# Editing a nanobody against a Clostridium GDSL-type esterase/lipase

The target is a GDSL-type esterase/lipase family protein from Clostridium.

Target sequence: MKKIVCIGDSLTSGFGVSKSHSWFSLLENKFSKYLWVNKGINGDTTLGMMDRFYEDVIDEKPNMVIIMGGSNDFLSHRSVESTLDNIKFLVKDALDNHIIPILGIPPFIICSMAMESWDPYCNYALMNSKLELYQNLLKEYSIKENLLVLNFYDLFKNLSINNSIEHFYTDGLHLNSKGQNEMFLLIENLINGINNP

Starting nanobody, numbered sequentially rather than by an antibody scheme: QVQLVESGGGLVQAGDSLRLSCAASGRLDSRYQMGWFRQAPGKERERVASIGLRRGLTDYADSVKGRFTISRDNAKRTLYLQMNTLKPEDTAVYYCAAGRGIFYSYWGQGTQVTVSS

All structures here are computed rather than measured, as is every judgment that an edit strengthens, weakens or preserves binding.

## G101Q

The CDR3 edit G101Q underperforms in silico against the starting design, which is the initial reference. Binder G101 lightly touches target loop residues G43 and D44, whereas the glutamine candidate has no reliable pose. A side chain may crowd this loop, or CDR3 may need glycine's backbone flexibility.

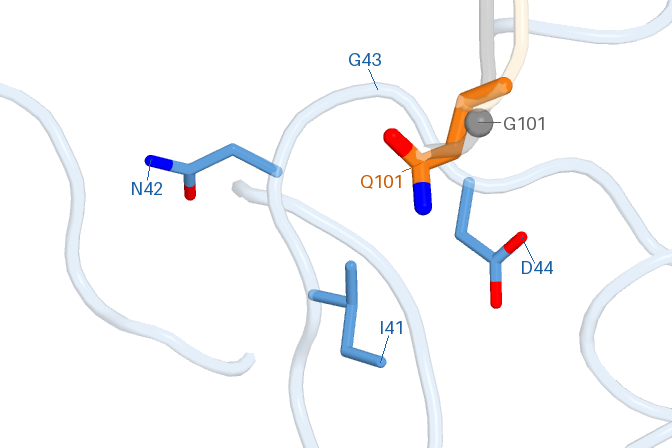
G101Q beside target I41, N42, G43 and D44, with the old side chain gray, the new one orange and target residues blue. The close-ups each come from a single predicted structure, whose polar contacts are dashed; only those that persist from model to model count as bonds in the text.

## R55N

In CDR2, R55N is predicted to destabilize the complex. Binder R55 rests against target D51 and hydrogen-bonds to it through the backbone. Asparagine could in principle keep that bond, yet the candidate cannot be placed with confidence. Arginine's length or positive charge may therefore matter near this acidic residue, and R55 stays.

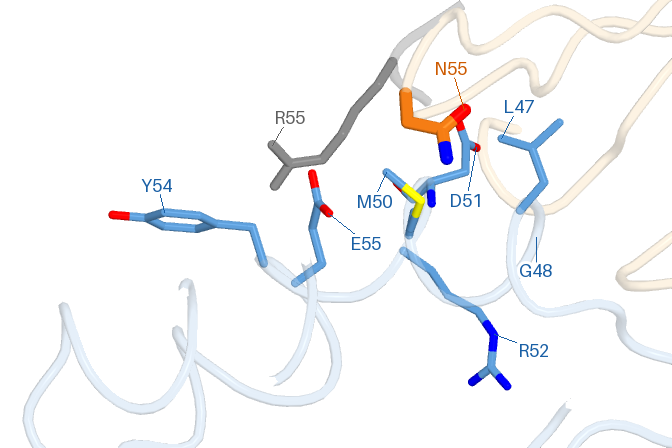
R55N overlaid on the reference pose, with target L47, G48, M50, D51, R52, Y54 and E55.

## Y32F

Y32F, which removes a hydroxyl from CDR1, outperforms the reference in silico and is carried forward. Neither ring makes steady contact with the target, so direct contacts do not explain the gain. Neighboring binder R31 now packs against target R52, which may reflect a small adjustment of the loop.

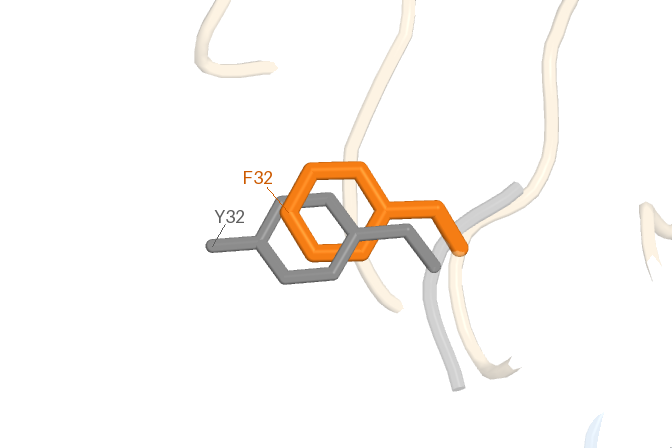
Y32F, with no target residue near enough to be drawn.

## G52K and T58F

Together, the CDR2 edits G52K and T58F are predicted to destabilize the complex severely. In the reference, binder G52 just reaches target D51, and binder T58 grazes target L47. The candidate yields no dependable pose. Lysine complements aspartate in charge, but there may be too little room for one or both of these larger side chains. Neither edit is kept.

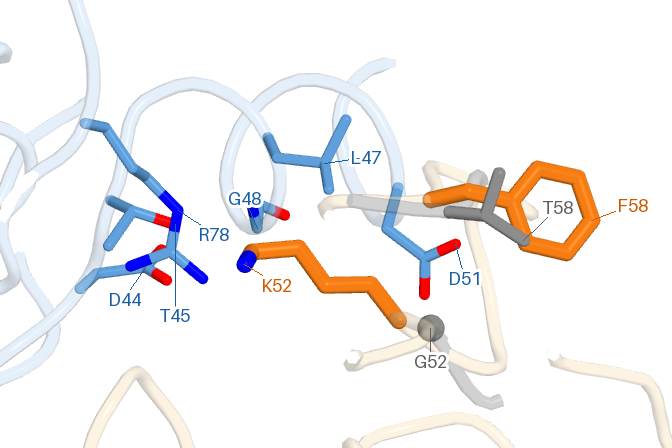
G52K and T58F overlaid on the reference pose, with target D44, T45, L47, G48, D51 and R78.

## G52K and L57Y

Pairing G52K with L57Y, also in CDR2, gives a candidate that underperforms by a wide margin in silico. Binder L57 lies against the hydrophobic target residues L47 and M50 in the reference, but the edited nanobody has no convincing placement and is set aside. Suspicion falls on G52K, which both double edits share, although it is not tested alone.

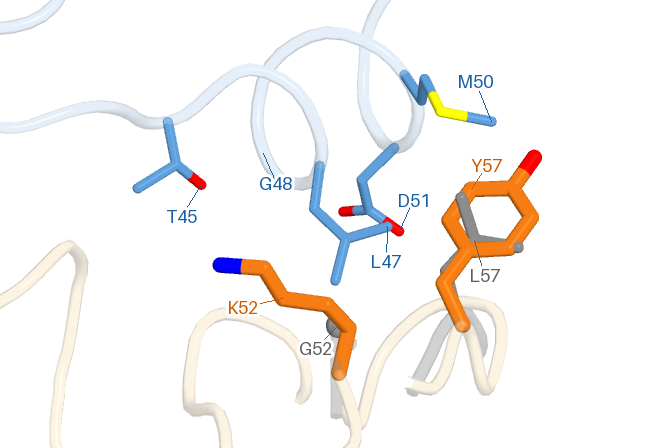
L57Y and G52K near target T45, L47, G48, M50 and D51.

## G52S

With G52S, the nanobody far outperforms the reference in silico. Where glycine only brushed target D51, serine packs against it and forms a hydrogen bond. Binder L57 also gains contact with target D51, while binder R31 loses its contact with target R52.

Serine seems to suit this site because it offers the carboxylate a hydrogen-bond donor while adding little bulk. The reference now carries Y32F and G52S.

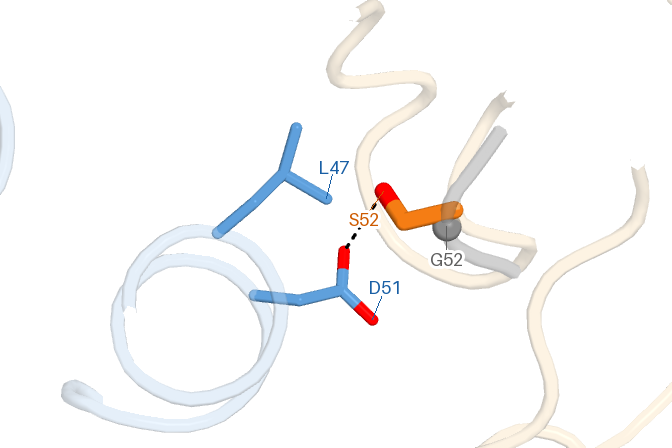
G52S beside target L47 and D51.

## L57E

L57E is predicted to destabilize the complex greatly and is discarded. Binder L57 covers target L47, M50 and D51, and with glutamate in its place no reliable pose emerges. The likely cost is twofold: a charge against a nonpolar patch, and repulsion from target D51.

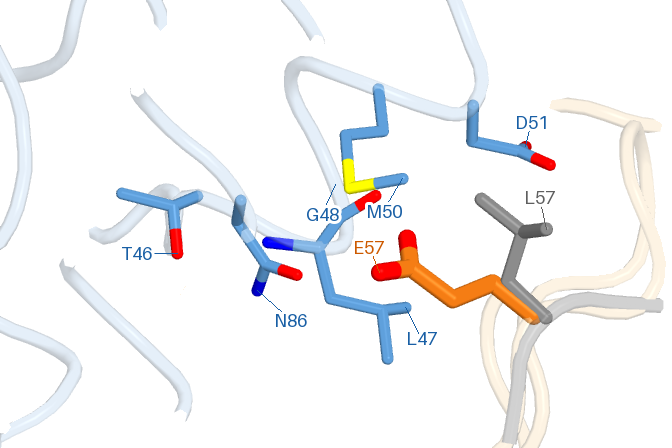
L57E overlaid on the reference pose, with target T46, L47, G48, M50, D51 and N86.

## G56K and F103K

The candidate with G56K in CDR2 and F103K in CDR3 underperforms badly in silico and is dropped. Binder G56 makes marginal contact with target D51, and binder F103 lies against target N42 and G43. With the lysines, the binding geometry becomes uncertain. Losing a flexible glycine or an aromatic packing surface could each be responsible.

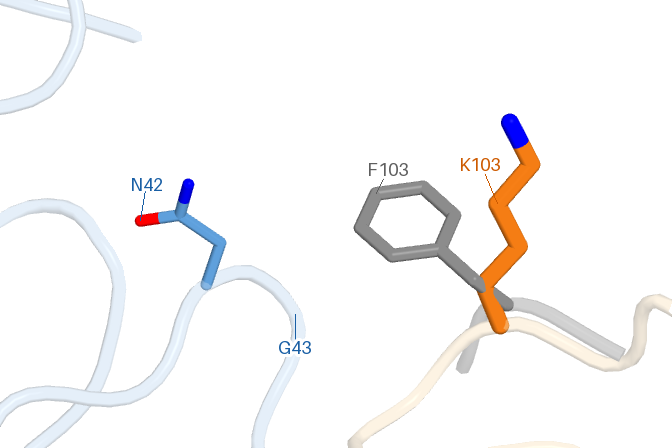
F103K overlaid on the reference pose, with target N42 and G43.

## S30G and L57R

A large destabilization is predicted when S30G in CDR1 accompanies L57R, so the reference stands. Binder S30 only skims target D51, whereas binder L57 packs against target L47, M50 and D51. The candidate has no trustworthy pose. Read alongside L57E, this suggests that the patch disfavors charge of either sign, though S30G may contribute.

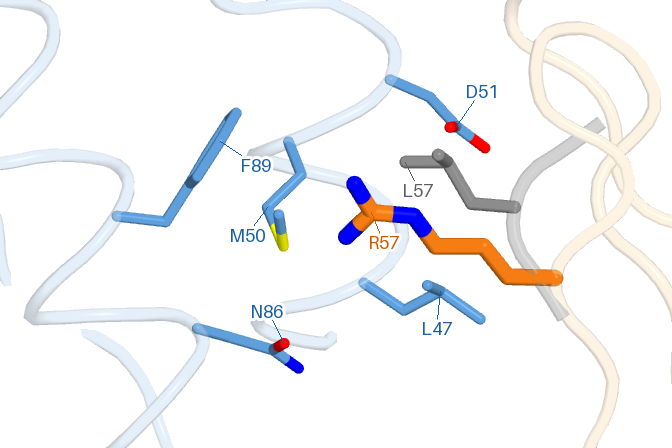
L57R among target L47, M50, D51, N86 and F89.

## R100Q

R100Q in CDR3 is predicted to stabilize the complex, and it joins Y32F and G52S in the reference. Both arginine and glutamine pack against target I41, so the contacts offer no clear explanation. A neutral side chain may simply be easier to accommodate beside a hydrophobic isoleucine.

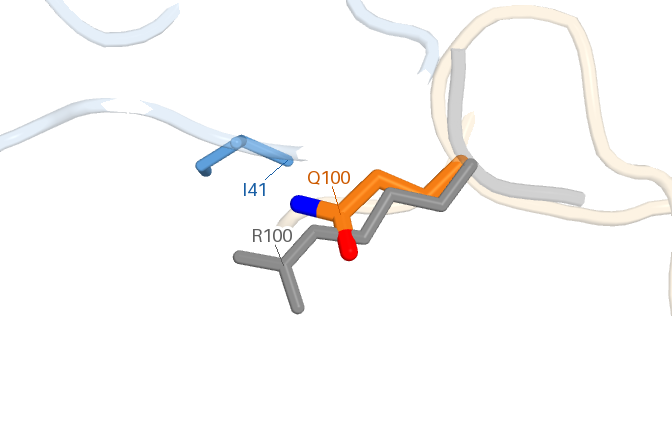
R100Q next to target I41.

## G101L

In silico, G101L underperforms the reference severely and is not retained. Glycine's light contact with target G43 and D44 gives way to an unresolved binding mode. Since polar glutamine and nonpolar leucine both fare poorly here, size or backbone geometry is a likelier cause than polarity.

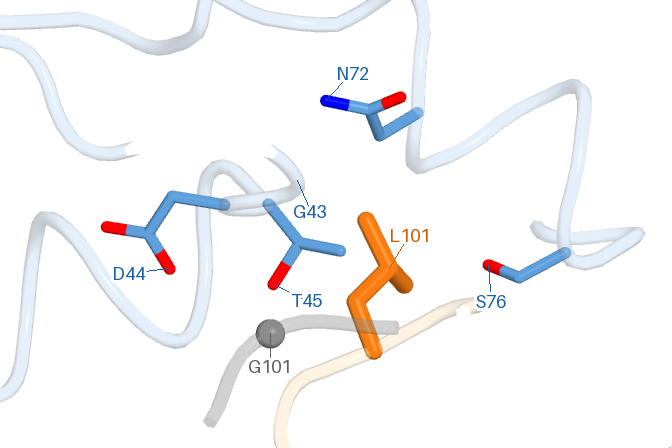
G101L with target G43, D44, T45, N72 and S76.

## L57F and F103W

The combination of L57F and F103W outperforms the reference in silico, and both edits are carried forward. Binder F57 keeps leucine's contacts with target L47, M50 and D51 and also reaches target F89. Binder W103 still lies against target G43 but exchanges target N42 for W118. Elsewhere, binder Q33 gains a hydrogen bond to target T45 and packing against target L47, while binder S50 gains a hydrogen bond to target R78.

Each larger side chain thus reaches an aromatic target residue, which plausibly extends the buried surface. Because the edits arrive together, neither can take the credit alone.

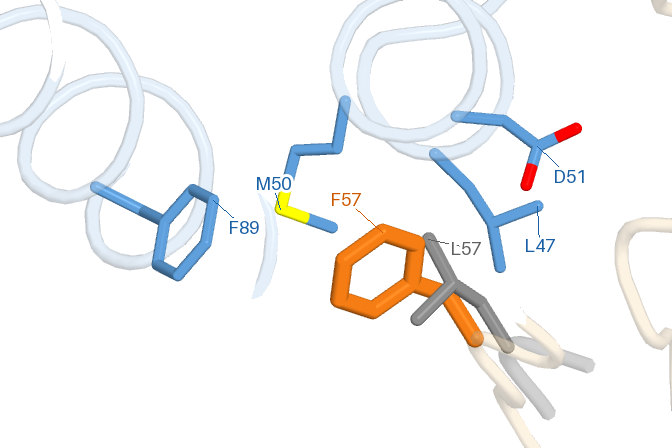
L57F with target L47, M50, D51 and F89.

## F57M

F57M is predicted to destabilize the complex sharply, so phenylalanine remains. Methionine still touches target L47 and M50 but loses target D51 and F89. Binder Q33 also loses its contacts with target T45 and L47, and binder D59 no longer packs against target L47. Hydrophobicity alone appears insufficient: a broad, rigid ring may fill this patch and support neighboring contacts better than a flexible chain does.

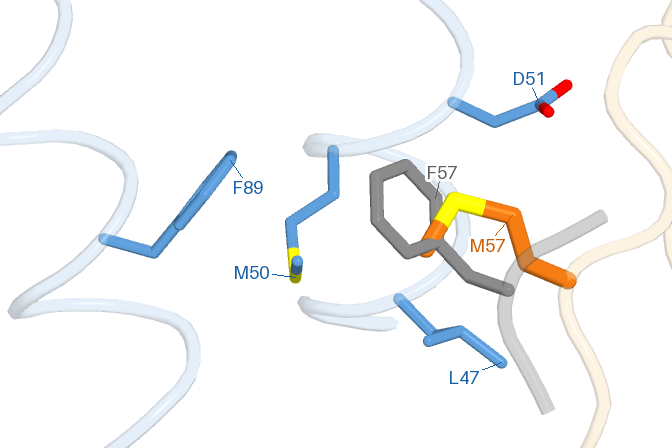
F57M beside target L47, M50, D51 and F89.

## S50V

The CDR2 edit S50V performs about as well as the reference in silico and is not adopted. Valine cannot make serine's hydrogen bond to target R78 and only grazes that residue. Binder D59 loses its salt bridge to target R78 and its packing against target L47, and binder Q33 loses its hydrogen bond to target T45. These contacts may contribute little net stability, perhaps because water competes for the polar groups.

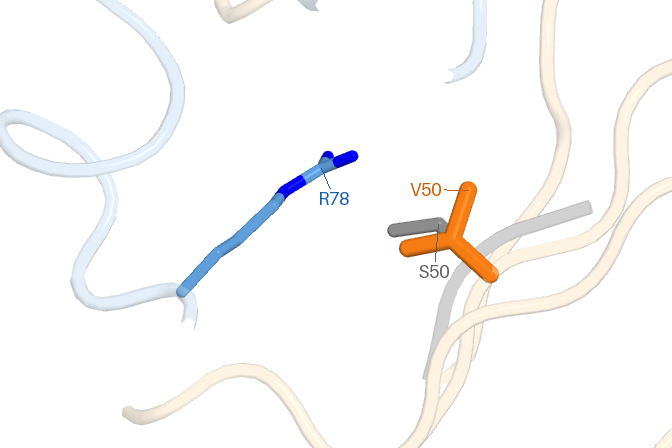
S50V next to target R78.

## G101H

G101H underperforms in silico, leaving the reference unchanged. Glycine lightly touches target G43, D44 and T45, whereas histidine packs against target I41, G43 and D44. Binder D59 gains a hydrogen bond to target S82, and binder I102 gains contact with target S76. However, binder S50 and D59 lose their polar links to target R78, and D59 leaves target L47.

S50V gives up those same contacts at no evident cost, so their loss is an incomplete explanation. Crowding or backbone strain would better fit all the replacements tried at binder position 101.

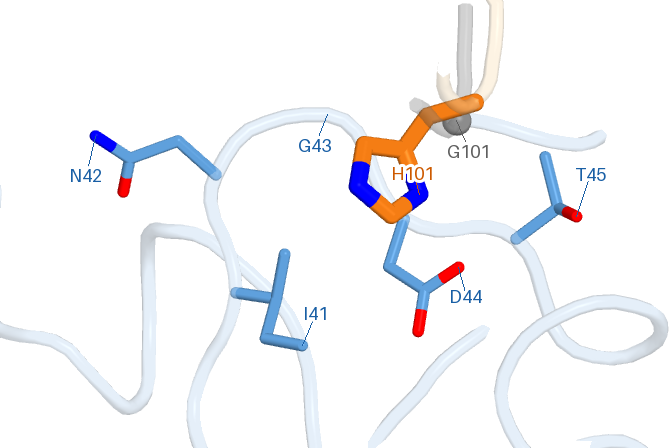
G101H alongside target I41, N42, G43, D44 and T45.

## S30N and S52R

S30N combined with S52R is predicted to destabilize the complex heavily, and neither edit is kept. Binder S30 has only a glancing contact with target D51, while binder S52 packs against it and hydrogen-bonds to it. The candidate cannot be positioned reliably. As with lysine at binder position 52, arginine is probably too large despite its complementary charge, although an effect of S30N cannot be excluded.

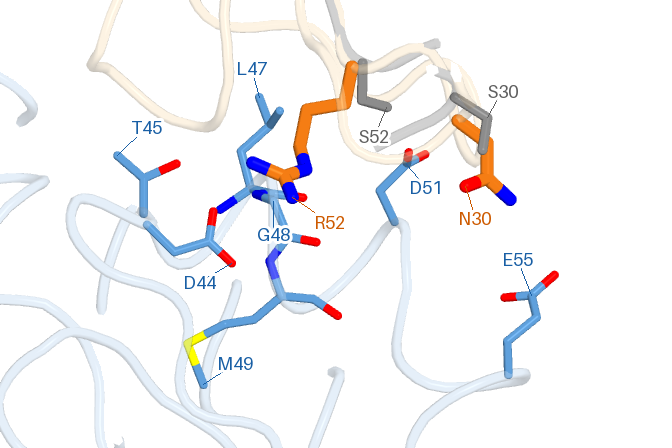
S52R and S30N overlaid on the reference pose, with target D44, T45, L47, G48, M49, D51 and E55.

## Y32F, G52S, L57F, R100Q and F103W together

The best design overall carries these five edits. It far outperforms the starting nanobody in silico, and its interface is predicted with confidence.

Final sequence: QVQLVESGGGLVQAGDSLRLSCAASGRLDSRFQMGWFRQAPGKERERVASISLRRGFTDYADSVKGRFTISRDNAKRTLYLQMNTLKPEDTAVYYCAAGQGIWYSYWGQGTQVTVSS

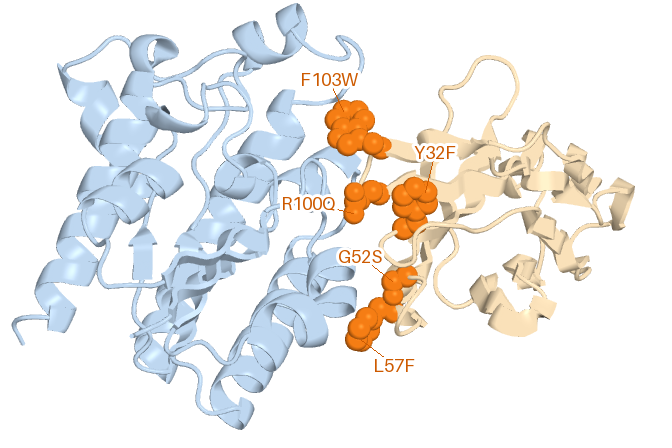
The whole final complex, with the target pale blue, the binder pale orange and side chains that differ from the start as orange spheres.

## What the target wants from a binder

The predictions favor a CDR2 that fits closely around target D51. A small hydrogen-bonding serine suits binder position 52, alongside backbone hydrogen bonds from binder R54 and R55 and a salt bridge from R54 to target E55. Arginine is preferred to asparagine at binder position 55. At binder position 57, the best design presents a nonpolar aromatic ring to target L47, M50 and F89.

In CDR3, the predictions favor neutral glutamine at position 100 and glycine at 101. Next to them, binder I102 forms a backbone-to-backbone hydrogen bond with target G43 and packs against target N72 and L75. Binder W103, favored together with F57, extends the interface to target W118. Away from direct contact, phenylalanine is preferred to tyrosine at binder position 32, while position 50, near target R78, accepts serine or valine.

The predictions argue against replacing binder G101 with a larger residue and against a charged or flexible side chain at position 57. Long basic residues at binder positions 52, 56 and 103 also look unfavorable, though that evidence comes only from paired edits. Even beside the acidic target D51, close fit appears to count for more than added positive charge.